# Shaping a minibinder for a Knr4/Smi1-like protein

A tryptophan on a loop is the most distinctive residue of this binding site, which lies on a bacterial Knr4/Smi1-like domain-containing protein. The site also takes in a histidine-bearing loop, strands carrying both charges, and a helical surface of acidic and hydrophobic side chains.

Target sequence: MFHKQFDVLLSRMARSEVAVAADLVGCNAAEIAAIESKYKIQIPSIYRRYLEIMGHKSGRLFTSDHAAAFYPYVLNLTADFRTEMRDLNPPPSFALPGDALIICCRLGEQFEFIRCNSPDESIVYYFNSWNWDIVESTESIIAWLDRWCCAAEEAIASGYYKASPNGTAP

Starting binder, 73 residues: EKDIDNIADYEAFAELAKEAYEEVKRENGGRVDRDEFAERAFDIARDRMGIDGGDYANFVKLFDIVREVYLGN

Predicted structure:
Amino acid sequence: MFHKQFDVLLSRMARSEVAVAADLVGCNAAEIAAIESKYKIQIPSIYRRYLEIMGHKSGRLFTSDHAAAFYPYVLNLTADFRTEMRDLNPPPSFALPGDALIICCRLGEQFEFIRCNSPDESIVYYFNSWNWDIVESTESIIAWLDRWCCAAEEAIASGYYKASPNGTAP
Amino acid sequence: EKDIDNIADYEAFAELAKEAYEEVKRENGGRVDRDEFAERAFDIARDRMGIDGGDYANFVKLFDIVREVYLGN
């Protein structure tokens, strides 16, 4: 099922100029294993597939919004976040689940994570560092990628990438 | 690749973040929306200092400064 959803997403990305196949650089098995070993987790199959296809580079996806979503960011972000939480005074009442993997951070304050207790878990959770409330959602990892694809399409339409004549905008 | 990892960069960004805070405050009749301020400060880091706030090496350090500036007002 999710293989067809990735095919649809990739076709959309190509049609809307978010990314063509040559723009995509995936993680190898050792890089994905490093994440799983570091956190003692099993990455959900859908997120693993995202990493395999485009975990290093995804064209314009994730490039217009001050977001950190690529490898090696996903390798270190969760551990670094937990370290910083221990330094807060008073400590927030927030507790990031032990099996969480933070998969995107925007503006250093907006965090998206998945739970890794089940390889089929596909729900993306949200919180921010201003109010610390975890928001459960029904957003699958594919729906999450579609939302970020929409953001990239909007950035293209607004001229964000035209400000960089060679297509090298951050 | 541009990193923020020395005292001069921290001090430079902190001054720019204070400017961003006052700009947002002035634009909004004395009120400062925290997300608008953070976005402005990250834009300044990118545009004036060449520091990519979406880069792992920078984003947490930049937000620490943004948070300190916001909470100090």
């Amino acid at each position: 099922m999710f293989h067809k959803q990735f095919d649809v997403l990739l076709s959309r990305m190509a049609r809307s100029e978010v990314a063509v196949a040559a723009d995509l650089v995936g993680c190898n098995a050792a890089e994905i294993a490093a994440i799983e070993s570091k956190y003692k987790i099993q990455i959900p199959s859908i997120y693993r597939r995202y990493l395999e296809i485009m975990g290093h580079k995804s064209g314009r996806l994730f490039t217009s919004d001050h977001a950190a979503a690529f490898y090696p960011y996903v390798l270190n972000l969760t551990a670094d976040f937990r370290t910083e939480m221990r330094d807060l005074n008073p400590p927030p009442s927030f507790a990031l689940p032990g099996d969480a993997l933070i998969i995107c951070c925007r503006l250093g304050e907006q965090f998206e994570f998945i739970r890794c207790n089940s390889p089929d878990e596909s729900i993306v959770y949200y919180f921010n560092s201003w109010n610390w409330d975890i928001v459960e959602s029904t957003e699958s990892i594919i729906a999450w990628l579609d939302r970020w694809c929409c953001a990239a399409e909007e950035a293209i339409a607004s001229g964000y990438y035209k400000a960089s004549p060679n297509g090298t905008a951050p | 690749e541009k990193d923020i990892d020395n005292i001069a960069d921290y001090e430079a960004f902190a001054e720019l973040a204070k400017e961003a805070y006052e700009e947002v405050k002035r634009e909004n009749g004395g009120r400062v929306d925290r997300d608008e301020f953070a976005e402005r400060a990250f834009d300044i880091a990118r545009d004036r200092m060449g520091i990519d706030g979406g880069d792992y090496a920078n984003f947490v350090k930049l937000f620490d400064i943004v948070r300190e500036v916001y909470l100090g007002n």

The mutants below form a ranked series, each made from and compared with the current lead, the best design up to that point. The structures and binding effects may be plausible, but all are computed rather than measured.

## 1. E39K

Binder E39, on helix 2, forms a salt bridge with target R106. Does E39K strengthen the binder's hold on the target?

Yes, predicted binding is far stronger, and this mutant becomes the current lead. K39 hydrogen-bonds to the backbone of target S64 and rests against D65. Binder D35 takes over the bridge to R106 and bonds to target Q110, while binder D43 gains a backbone hydrogen bond with target H66. A positive charge probably suits the loop around D65, and R106 still has an acidic partner.

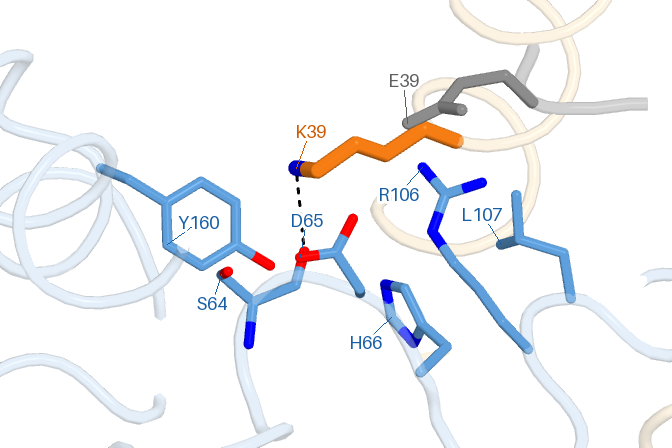
E39K near target S64, D65 and R106, with the old side chain gray, the new one orange and target residues blue. These views use one predicted model apiece and draw its polar contacts as dashes; some don't hold up in repeat predictions, and the text doesn't count them.

## 2. D55F

Binder D55, in a loop, lies against target Y73. If the current lead acquires D55F, which way would binding move?

Downward, by prediction, so D55 stays. The phenylalanine only grazes Y73, and the contacts of binder D43 with target Y160 and binder Y56 with target F81 disappear. Placing one aromatic ring near another apparently does not make them stack.

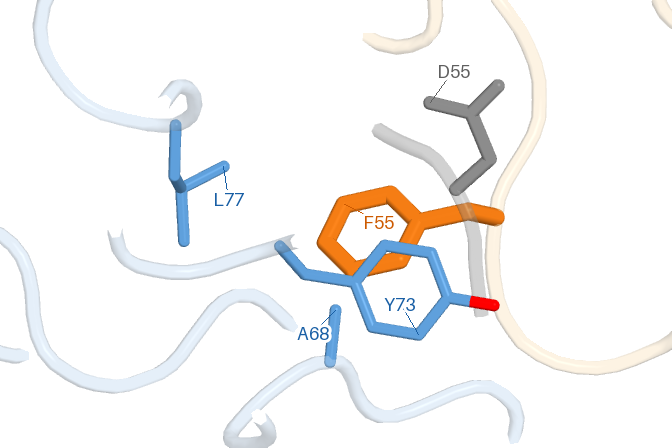
D55F with target A68, Y73 and L77.

## 3. K39Y

Binder K39 meets target D65 and the backbone of S64. Is binding preserved, improved or reduced following K39Y?

Reduced, in the model, and K39 remains. Tyrosine keeps the same local contacts, although binder D43 parts from target Y160 and binder Y56 from target F81. Since the hydrogen bond to S64 survives, the missing positive charge may be what matters.

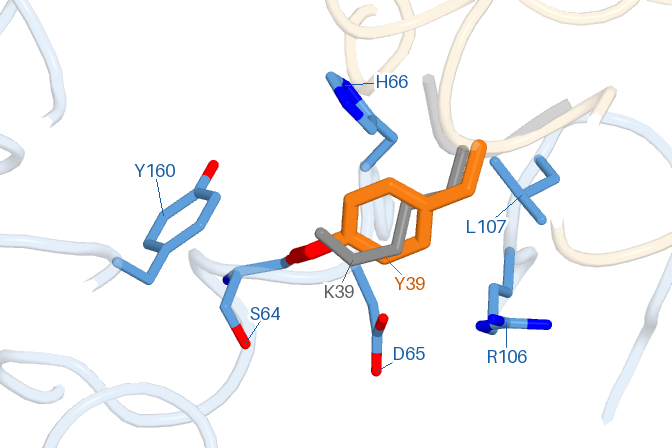
K39Y with target S64, D65 and Y160.

## 4. K39A

K39A shortens the binder lysine that reaches target S64 and D65. Could you say whether the binder then attaches better?

No, it is predicted to attach less well, and the change is dropped. Alanine loses those contacts and merely brushes target H66, R106 and L107. Binder R46 settles against target Y160, but D43 leaves it, and binder Y56 loses target F81. Simply removing the original acid thus seems insufficient to match lysine, whose reach and charge probably both count.

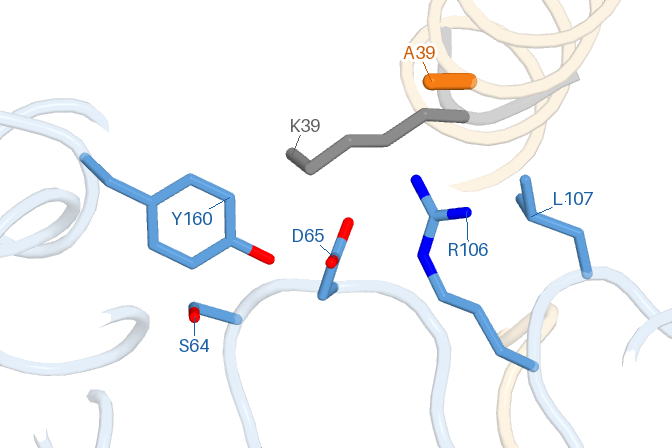
K39A with target S64, D65, R106 and L107.

## 5. F63R

Binder F63, on helix 3, sits against target G108, E109 and W130. Does F63R tighten the binder's grip?

Yes, computed binding strengthens, and this mutant is the new current lead. R63 gives up W130 but stays against G108 and E109, adding a salt bridge to target E84 and a hydrogen bond to the G108 backbone. Binder R34 and R67 also form bridges to E109, though binder D55 loses target Y73 and binder F59 loses target A67. Arginine likely suits this acidic patch because its long stem packs while its tip supplies charge.

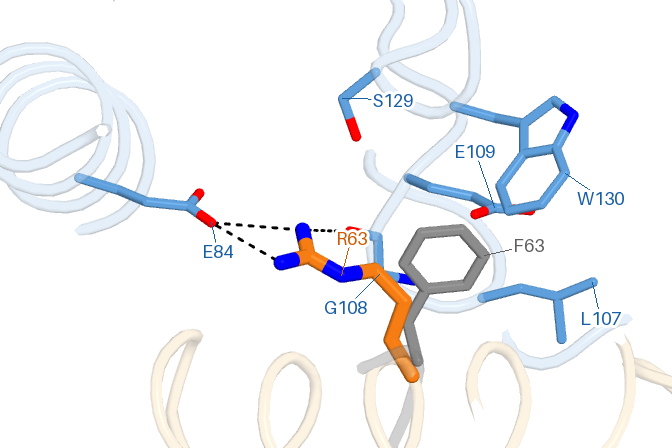
F63R with target E84, G108, E109 and W130.

## 6. D43T

Binder D43, on helix 2, hydrogen-bonds to target H66 and Y160. Supposing the current lead takes on D43T, where would binding go?

Probably nowhere: the prediction is flat, and D43 stays. Threonine keeps the bonds to H66 and loses Y160, while binder K39 trades its bond to target S64 for a salt bridge with D65. Either the Y160 contact matters little or the rearrangement makes up for it.

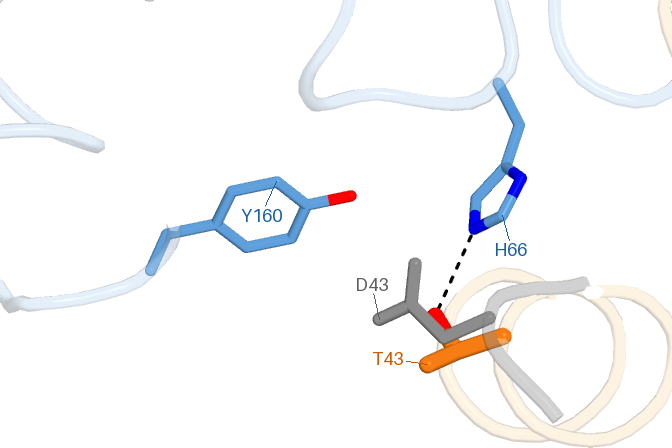
D43T with target H66 and Y160.

## 7. Y56W

Binder Y56, on helix 3, nestles among target L77, D80, F81, C105 and F111 and hydrogen-bonds to E84. Does Y56W leave binding preserved, improved or reduced?

Preserved, by prediction, so the current lead stands. Tryptophan covers L77, D80, E84 and F111 without the hydrogen bond. Binder D52 gains a bond to target Y73, and binder F59 reaches target C105 and L107. Either large aromatic seems able to serve this patch.

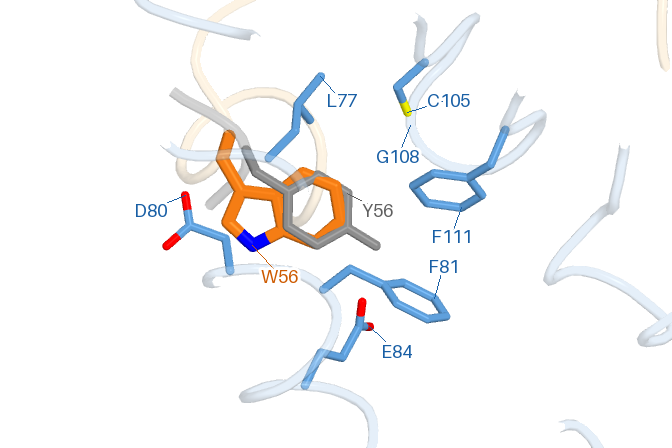
Y56W with target L77, D80, E84 and F111.

## 8. A38E

Binder A38, on helix 2, only just reaches target L107. Would you say the binder attaches better after A38E?

No, modelled attachment is about as before, and A38 is kept. The glutamate lands near the similarly charged target E109, which loses its bridge to binder R34, and binder Y70 leaves target W130. These shifts look unfavorable, so the contacts do not explain the level result.

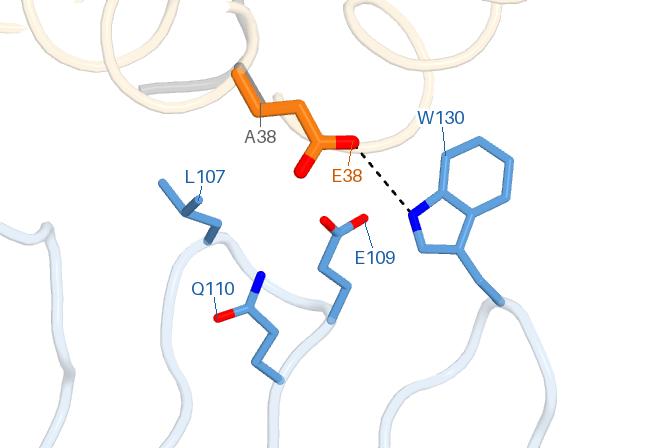
A38E with target L107, E109 and W130.

## 9. V60R

Binder V60, on helix 3, makes glancing contact with target E84. Does V60R strengthen the hold on the target?

No, predicted binding stays roughly where it was, and the change is set aside. The arginine leans on E84 without forming a salt bridge, and binder D55 regains target Y73. With binder R63 already paired to E84, another positive charge may have little to add.

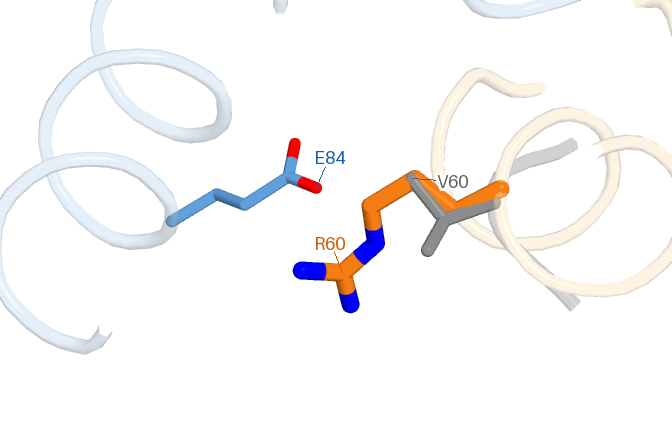
V60R with target E84.

## 10. F59A

Binder F59, on helix 3, presses against target G108. Were the current lead to acquire F59A, in which direction would binding move?

Upward, the model suggests, and this mutant becomes the current lead. Alanine hardly reaches G108, binder D55 returns to target Y73, and binder Y56 loses target F81. The contacts offer no clear explanation, though removing a bulky ring may let the neighboring side chains settle more comfortably.

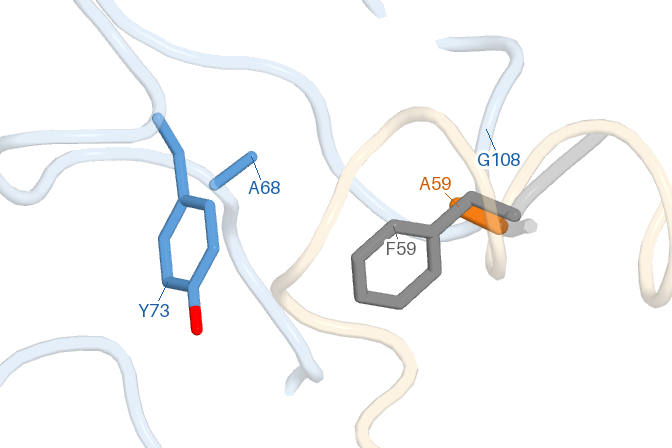
F59A with target A68, Y73 and G108.

## 11. L71V

Binder L71, near the end of helix 3, rests on target W130. Is binding preserved, improved or reduced after L71V?

Preserved, as computed, and L71 stays. Valine also lies against the tryptophan, which suggests that the broad ring accepts either aliphatic partner.

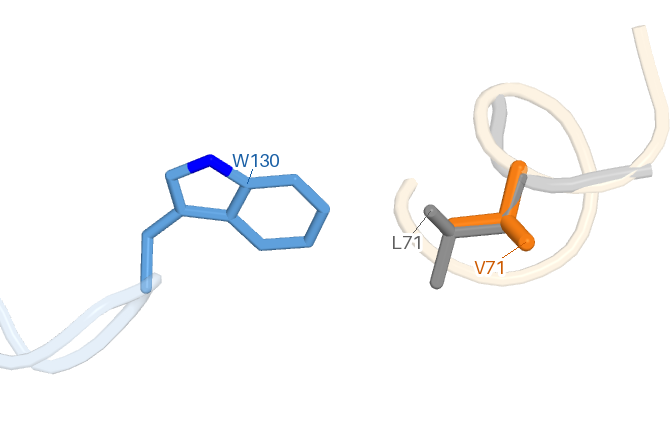
L71V with target W130.

## 12. D55E

Binder D55 touches target Y73. Could you say whether lengthening it through D55E makes the binder attach better?

No, it is expected to attach about as before, so D55 is retained. Glutamate keeps both the charge and the Y73 contact. Unlike phenylalanine, it appears similar enough to stand in for aspartate.

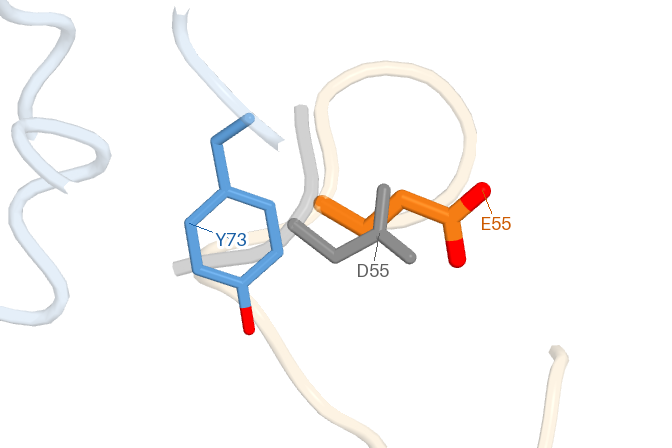
D55E with target Y73.

## 13. D47N

Binder D47, on helix 2, hydrogen-bonds to target S164. Does D47N give the binder a firmer hold?

No, predicted binding is about the same, and the current lead is unchanged. Asparagine loses the bond and only skims target S164 and P170. That bond probably contributes little, as is common where water can replace a polar partner.

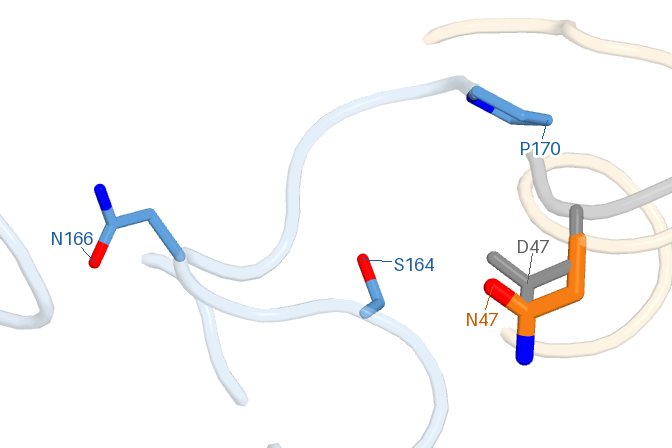
D47N with target S164, N166 and P170.

## 14. R46T

Binder R46, on helix 2, lies along target H66 and G167 and hydrogen-bonds to Y160. If R46T enters the current lead, which way would binding shift?

Probably neither way: the computed result is level, and R46 stays. Threonine gives up these contacts and touches target N166 instead. The arginine therefore seems less important than its contacts suggest.

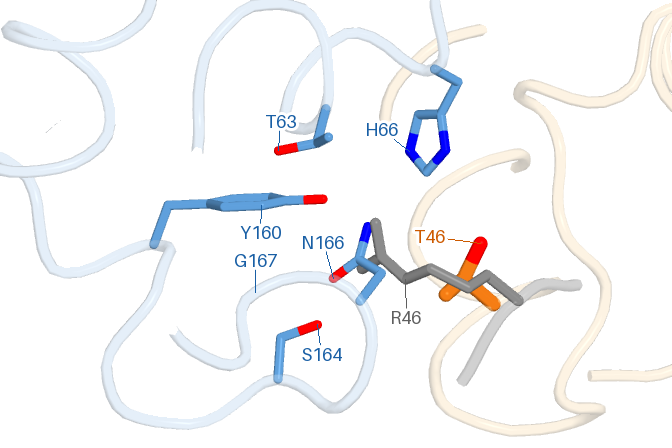
R46T with target H66, Y160, N166 and G167.

## 15. K39Y

Binder K39 bonds to the backbone of target S64 in a current lead that now carries R63 and A59. In this setting, is binding preserved, improved or reduced by K39Y?

Reduced again, by prediction, so lysine is kept. Tyrosine lies against target D65 and L107 and bonds to Q110 in place of S64. Binder D35 loses its bridge to target R106 and sits near the acidic target E109. Tyrosine falls short both with and without the S64 bond, which supports a role for lysine's charge.

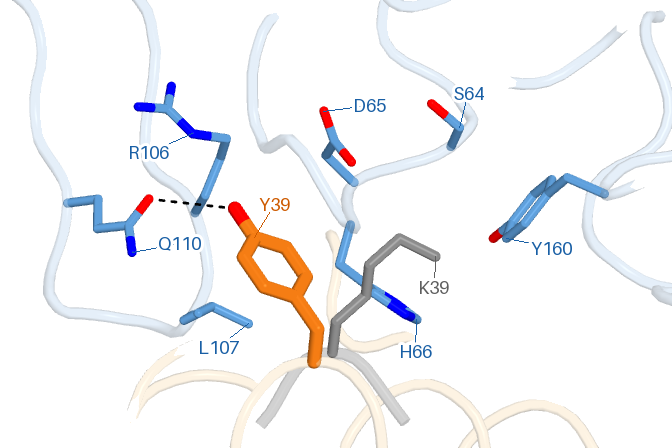
K39Y with target S64, D65, R106, L107 and Q110.

## 16. K2N

Binder K2, in the loop that starts the chain, has no lasting contact with the target. Would you say K2N helps the binder attach?

No, modelled attachment is much as before, and K2 remains. Asparagine makes no stable contact either, so the position is presumably too remote to matter.

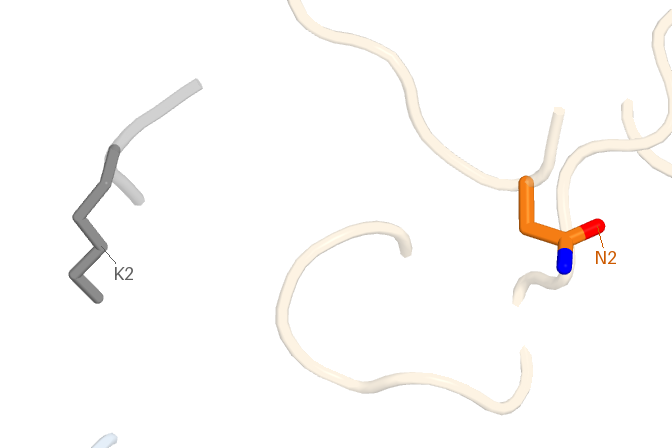
K2N, with the old binder laid onto the new pose and no target residue close enough to draw.

## 17. R46E

R46E reverses the charge of the binder arginine that meets target H66, Y160 and G167. Does it strengthen the binder's hold?

No, predicted binding stays about level, and the change is not carried forward. Glutamate retains only the H66 contact, while binder D47 comes against target P165. With arginine, threonine and glutamate ranking alike, charge seems unimportant here.

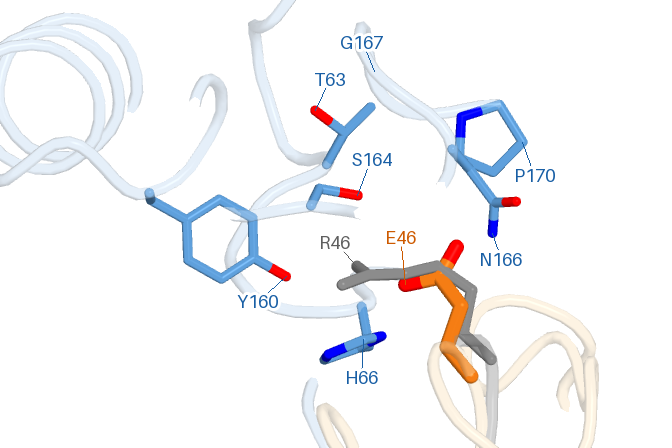
R46E with target H66, Y160 and G167.

## Which design ranks highest?

The design carrying E39K, F59A and F63R comes out on top. Its predicted binding is far better than that of the start, and its interface is modelled with confidence.

Final binder: EKDIDNIADYEAFAELAKEAYEEVKRENGGRVDRDEFAKRAFDIARDRMGIDGGDYANAVKLRDIVREVYLGN

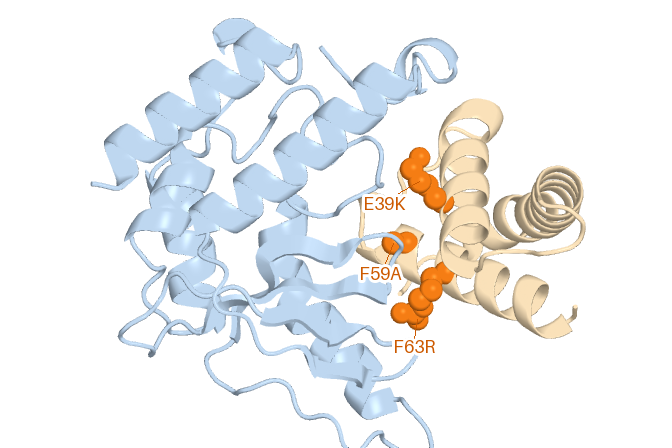
The final complex, with the target pale blue, the binder pale orange and the side chains that differ from the start as orange spheres.

## What does this target want from a binder?

The predictions favor long, positively charged side chains where target acids lie near available backbone groups. On binder helix 2, that means lysine at 39, facing target S64 and D65, with binder D35 pairing with target R106. On helix 3, it means arginine at 63, reaching target E84 and the G108 backbone. Alongside that arginine, alanine is favored over phenylalanine at binder position 59.

The modelled interface also has a large aromatic at binder 56 against target L77 and F111, an aliphatic residue at binder 71 on target W130, and either acid at binder 55 beside target Y73. Binder 43 bonds to target H66 as aspartate or threonine. Binder F42 covers target H66 and L107, and binder R34 and R67 engage target E109 and W130, though no mutant tests these residues directly.

The predictions argue against glutamate, tyrosine or alanine at binder 39 and against phenylalanine at 55. They show little to gain from the changes tried at binder positions 2, 38, 46, 47 and 60.